Researcher: The target is a YopX family protein from Carnobacterium maltaromaticum: MRETKFRGKVIGEFNELEALGIIDENGWVVGNLIQNGDHPMIVGDLVEIDDEYIVHDWWVSVIPESVGQYTGLKDKNGIEIYEGTVLKYDAPSKYKNLQTKHLVSFSDGRFDWKNDDYVLCHSTINYKEGYVVYGNIHDNPELLEVAK

The starting nanobody, numbered sequentially along its chain, is: QVQLQESGGGLVQAGGSLRLSCAASGGKYSPLLMGWFRQAPGKEREFVAASLEIGGSTYYADSVRGRFTISRDNAKNTVYLEMNSLKPEDTAVYYCAASYSWTPKMYLPELYEFWGQGTQVTVSS

The predicted pose of the binder on its target:
Amino acid sequence: MRETKFRGKVIGEFNELEALGIIDENGWVVGNLIQNGDHPMIVGDLVEIDDEYIVHDWWVSVIPESVGQYTGLKDKNGIEIYEGTVLKYDAPSKYKNLQTKHLVSFSDGRFDWKNDDYVLCHSTINYKEGYVVYGNIHDNPELLEVAK
Amino acid sequence: QVQLQESGGGLVQAGGSLRLSCAASGGKYSPLLMGWFRQAPGKEREFVAASLEIGGSTYYADSVRGRFTISRDNAKNTVYLEMNSLKPEDTAVYYCAASYSWTPKMYLPELYEFWGQGTQVTVSS
Repeated sequence: MRETKFRGKVIGEFNELEALGIIDENGWVVGNLIQNGDHPMIVGDLVEIDDEYIVHDWWVSVIPESVGQYTGLKDKNGIEIYEGTVLKYDAPSKYKNLQTKHLVSFSDGRFDWKNDDYVLCHSTINYKEGYVVYGNIHDNPELLEVAK
Repeated sequence: QVQLQESGGGLVQAGGSLRLSCAASGGKYSPLLMGWFRQAPGKEREFVAASLEIGGSTYYADSVRGRFTISRDNAKNTVYLEMNSLKPEDTAVYYCAASYSWTPKMYLPELYEFWGQGTQVTVSS
């Protein structure tokens, strides 16, 4: 079964969450998504409190536009690929002119790798053959400007 | 950035009541957690009470449970602390605090991102 999880960028810059291991050094959190209207949160595992309450271990408010679903796939370096990831084709030296960048998006019930008017369908060949995680559209919007 | 403004402190006789208010402003997003800490002279800042935006969950220090009630108006981003049956031991500066996160250790001051300037509560015998 594909692991179901989401990532989101925490609101603000609060280093104490990194010290607790809840967010990474770039302010990203991974976990279960609670959409809660206009106030999405990423939350930890359920835990039992005082034999009476079951609650999530931690709750973090995230920037709504940053929320992305895990594709279930990793790039050739083992980096997890999420909706909103920018993939770069890391061509061998003899094919350097084939380097392209693609945004991972979700549409029509599937994840696609896009570049302007070009869409790569989901395929293990694509990410195993040369694509690596290069950044994401939230932190690195400039990465797709070059693709035009 | 979120800014917190407390009001409602003052002098009251033991057994009396006060209501503190704290309004959050200046942020694009509402804080997930809002609450109160207090600091008596010569003591560490200690947790009093907190309220979550979602689900209405409330948390209290054992020393105030049953006497203090926290409530929150999410539309106004304002938290209230109703303090009843006040004791001289409740004398302290009361600080409003807020965070975009919650953990079970929400009683620790270092897990709160934003702080008010404080309001003095003095309970005379």

Modeller: All the structures and binding changes here are computed predictions, not laboratory measurements.

Researcher: What does E113Y do in the binder's CDR3?

Modeller: Predicted affinity decreases. E113 rests against the target's F14, but with tyrosine the complex has no reliable pose, so contacts cannot explain the loss. We keep the starting design.

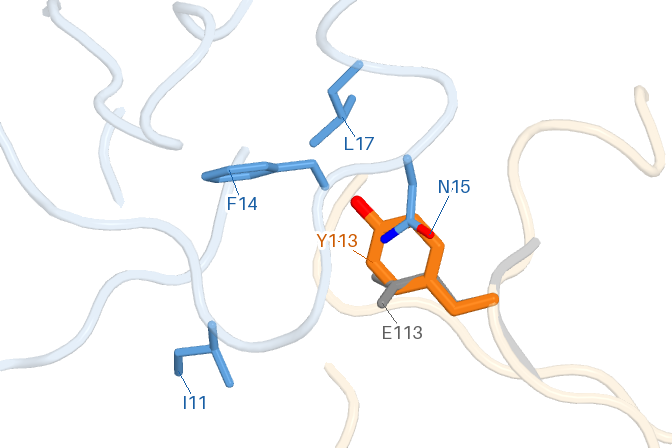
E113Y near target I11, F14, N15 and L17, with the old side chain gray, the new one orange and target residues blue. Dashes in these pictures mark polar contacts in a single prediction; the text goes by what most predictions agree on, which may be fewer bonds.

Researcher: And P104R, in the same loop?

Modeller: The modelled interaction gets stronger, making this the incumbent. Proline lies against the target's D57, whereas arginine reaches its I49. The long side chain offers a nonpolar stem, and its positive charge plausibly suits the nearby aspartate.

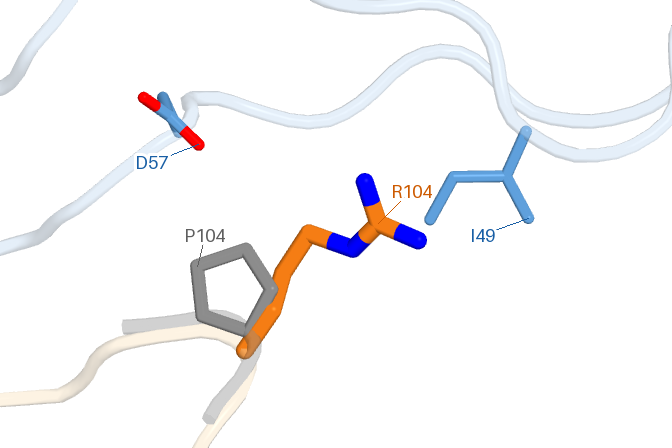
P104R with target I49 and D57.

Researcher: What about E113D?

Modeller: Predicted affinity holds steady. The shorter acid trades contact with the target's F14 for G12 and E13, hydrogen bonding to the E13 backbone. The exchange seems even, and E113 stays.

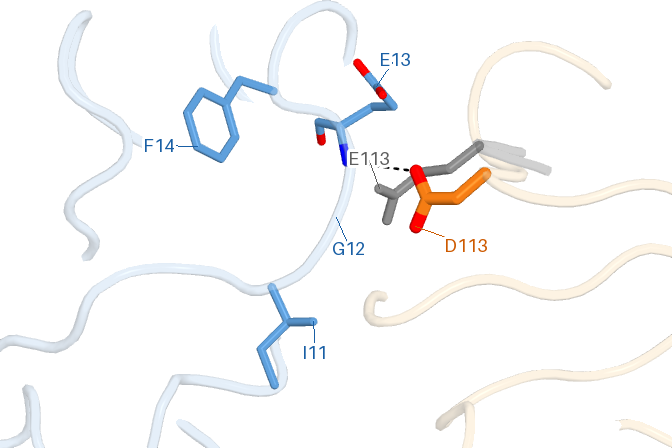
E113D with target I11, G12, E13 and F14.

Researcher: How does I54V+L111F+E113L fare?

Modeller: Predicted affinity increases, and all three carry forward. In CDR2, valine keeps the target's M41 but loses N36. F111 settles against target E16 and L20, which leucine only grazes, while L113 meets F14 with an uncharged side chain. The binder's S101, K105 and E110 also gain contacts with F14, L20 and E16, respectively. Better nonpolar packing is a likely reason, though no single mutation can be credited.

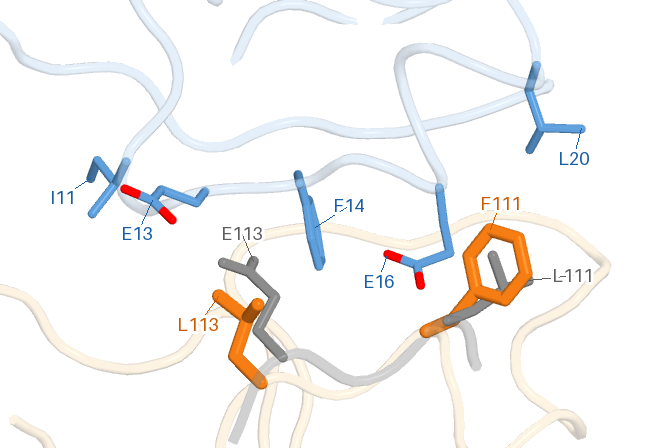
L111F and E113L with target I11, E13, F14, E16 and L20.

Researcher: What happens with Y100L in CDR3?

Modeller: The modelled interaction gets much weaker, so tyrosine stays. Y100 sits against the target's I11 and S61, and forms a backbone hydrogen bond with that strand residue. The leucine variant has no dependable pose. Perhaps the flat ring helps hold the backbone pairing in place.

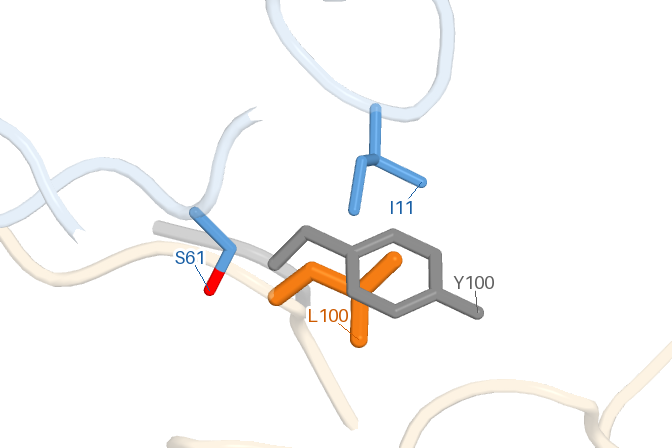
Y100L with target I11 and S61.

Researcher: And S101F, next door?

Modeller: Predicted affinity decreases, and the incumbent stands. Serine touches the target's F14, L17 and V60, and phenylalanine keeps only the last two. Binder Y29 gains I63, but Y100, W102 and K105 lose packing against S61, D57 and L20. The ring may be too bulky, displacing the loop.

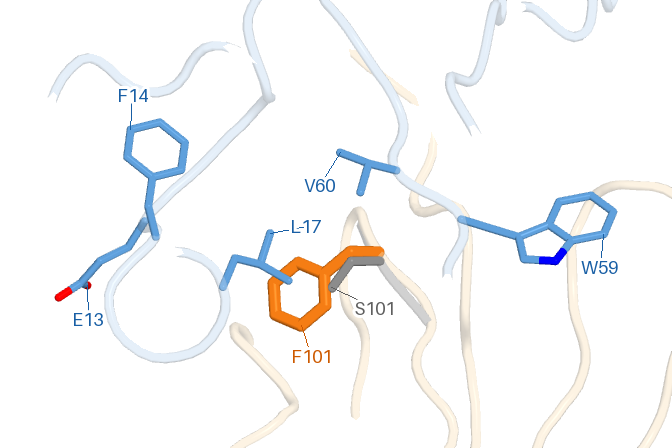
S101F with target E13, F14, L17, W59 and V60.

Researcher: What does L113R give?

Modeller: A weaker modelled interaction, so we retain leucine. Arginine still reaches the target's F14, but binder S101 loses that residue and E110 loses target E16. A long, charged side chain seems to support the surrounding packing less well.

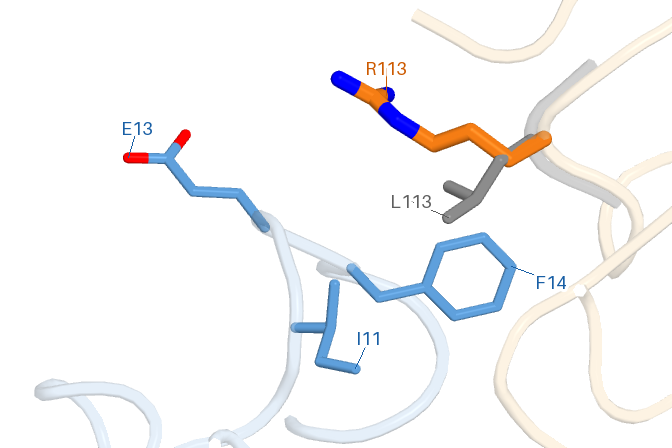
L113R with target I11, E13 and F14.

Researcher: How about S101A?

Modeller: Predicted affinity increases, and alanine joins the incumbent. It keeps the same target partners, F14, L17 and V60, while binder W102 loses D57. No added contact explains the gain. Removing a polar hydroxyl from this tight, hydrophobic spot probably lowers the cost of burial.

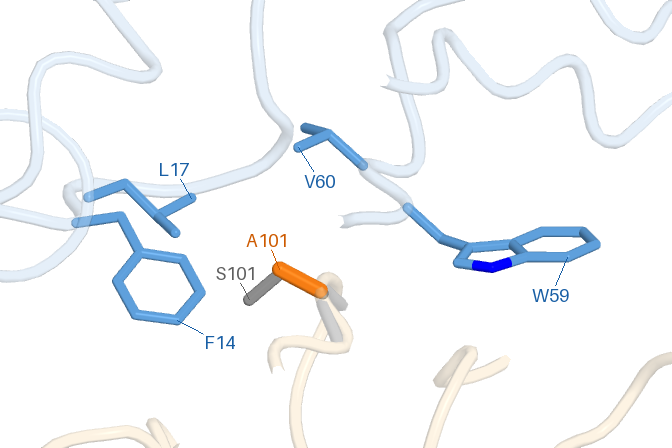
S101A with target F14, L17, W59 and V60.

Researcher: What comes of E53S+P109E+L113E?

Modeller: The modelled interaction gets weaker, and none is kept. Position 53 in CDR2 loses its faint contact with the target's H39, and 109 has no lasting partner either way. E113 keeps target F14 and hydrogen bonds to the E13 backbone. Binder Y100 adds a hydrogen bond to S61 and W102 regains D57, but A101 loses F14. That lost packing may outweigh the polar gains, though this round cannot separate the mutations.

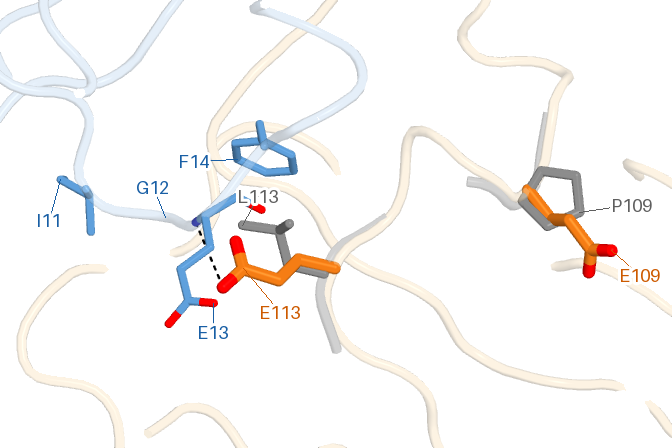
L113E and P109E with target I11, G12, E13 and F14.

Researcher: What about S30D in CDR1?

Modeller: Predicted affinity is essentially unchanged. Aspartate sits against the target's H39, which serine only brushes, and binder Y29 picks up I63. These contacts apparently add little, so serine stays.

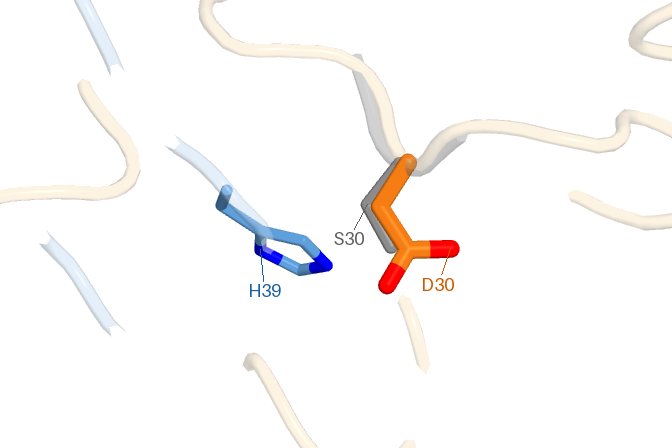
S30D with target H39.

Researcher: And Y100F+F111L+L113E?

Modeller: Predicted affinity decreases, leaving the incumbent in place. F100 preserves tyrosine's contacts with target I11 and S61, including the backbone bond. L111 gives up E16 and L20 and just skims F14. E113 keeps F14, adds G12 and E13, and bonds to the E13 backbone. Binder R104 gains V47, but A101 loses V60 and K105 loses L20. I suspect the thinner packing around L20, though no mutation is isolated.

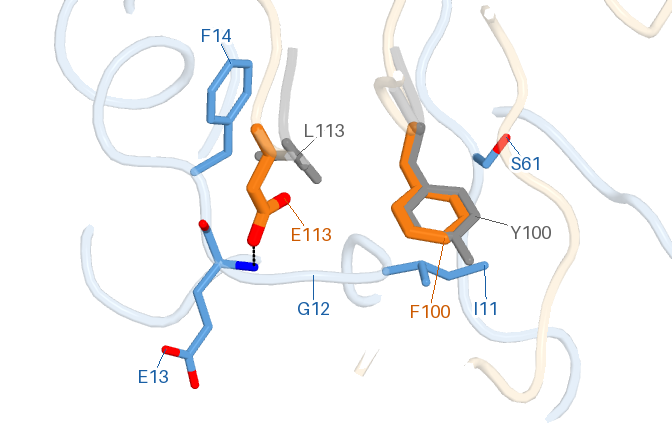
Y100F and L113E with target I11, G12, E13, F14 and S61.

Researcher: Does K28T in CDR1 change anything?

Modeller: The modelled interaction stays about level, and K28 remains. Lysine hardly reaches the target's E65, threonine has no consistent partner, and binder Y29 gains I63. The opposite charges seem too loosely associated to matter.

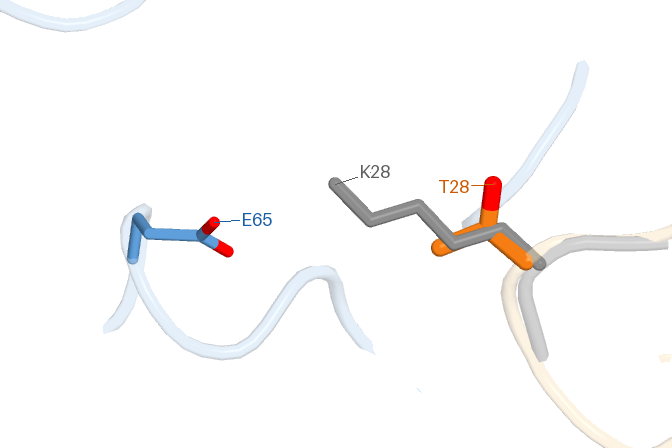
K28T with target E65.

Researcher: What of G55E in CDR2?

Modeller: There is no clear shift in predicted affinity. Glycine has no regular partner, while glutamate leans on the target's W59. An acid may gain little from touching that ring, and we keep glycine.

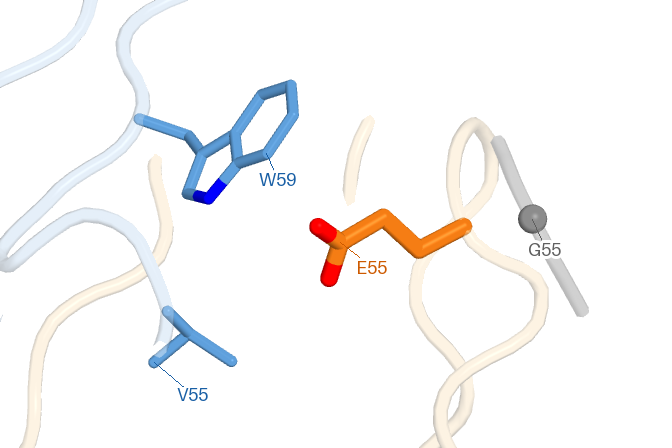
G55E with target V55 and W59.

Researcher: How does E53P+E110R+F111M do?

Modeller: The modelled interaction gets weaker, so the incumbent holds. Position 53 moves from grazing the target's H39 to touching W59, while binder L32 loses W59. R110 adds a salt bridge to its existing partner, target E16, and M111 keeps E16 but swaps L20 for F14. Binder S30 gains a backbone hydrogen bond to H39, and T103 meets W58. The gains may not repay the lost hydrophobic packing, but the cause could lie with any of the three.

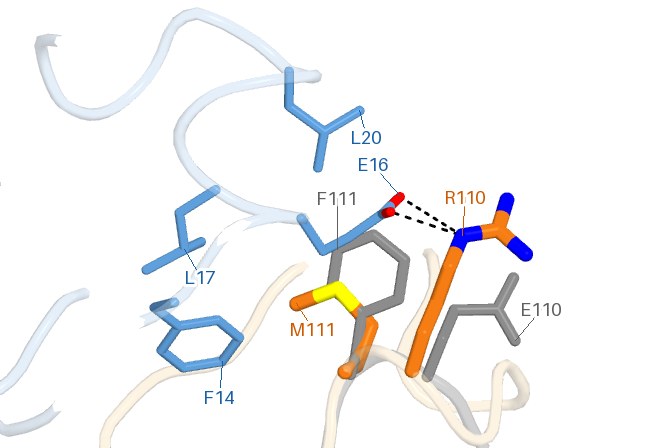
F111M and E110R with target F14, E16, L17 and L20.

Researcher: And L32E+Y100M+A101R?

Modeller: Predicted affinity decreases sharply, and all three are dropped. In the incumbent, CDR1's L32 lies against the target's M41 and W59, Y100 against I11 and S61, and A101 against F14, L17 and V60. The variant has no trustworthy pose. Putting charges at two hydrophobic sites while removing a ring could explain this, but the individual effects are unknown.

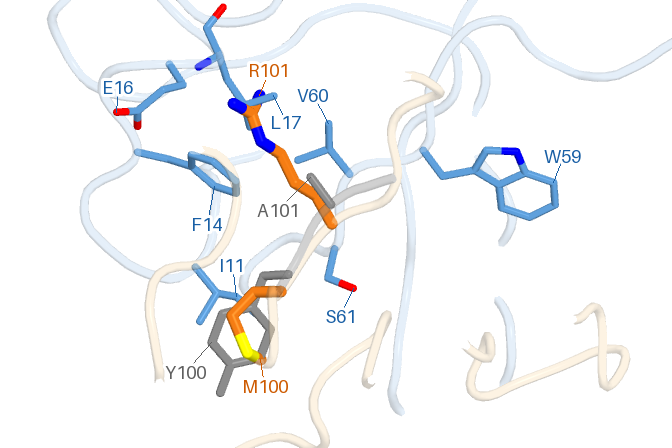
Y100M and A101R laid onto the earlier design's pose, with target I11, F14, E16, L17, W59, V60 and S61.

Researcher: Which design is best overall?

Modeller: The one carrying I54V+S101A+P104R+L111F+E113L. Its modelled interaction is much stronger than the starting design's, though confidence in the interface is only moderate. Its sequence is: QVQLQESGGGLVQAGGSLRLSCAASGGKYSPLLMGWFRQAPGKEREFVAASLEVGGSTYYADSVRGRFTISRDNAKNTVYLEMNSLKPEDTAVYYCAASYAWTRKMYLPEFYLFWGQGTQVTVSS

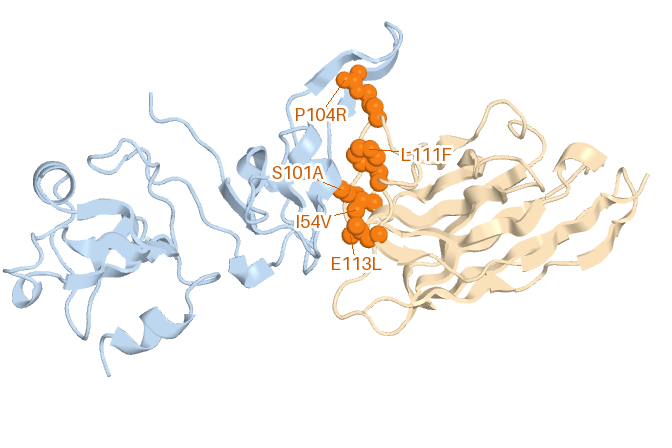
The whole final complex, with the target pale blue, the binder pale orange and side chains that differ from the start as orange spheres.

Researcher: So what does this target want from a binder?

Modeller: The predictions favor a CDR3 whose Y100 and W102 pair backbone to backbone with the target's S61 and W59. They favor an aromatic ring at 100 and a small nonpolar residue at 101, facing target F14, L17 and V60. Arginine suits 104, where in the best design it touches target I49 and forms a salt bridge with D57.

Hydrophobic packing appears to carry much of the rest: binder F111 against E16 and L20, L113 against F14, L32 against M41 and W59, V54 against M41, and Y29 against I11 and P64. Support for F111 and V54 comes only from combined mutations, and Y29 and W102 are never varied.

The predictions argue against leucine at 100, bulk at 101, tyrosine or arginine at 113, and trading hydrophobic packing for extra polar contacts. The substitutions tried at 28, 30 and 55 offer little either way.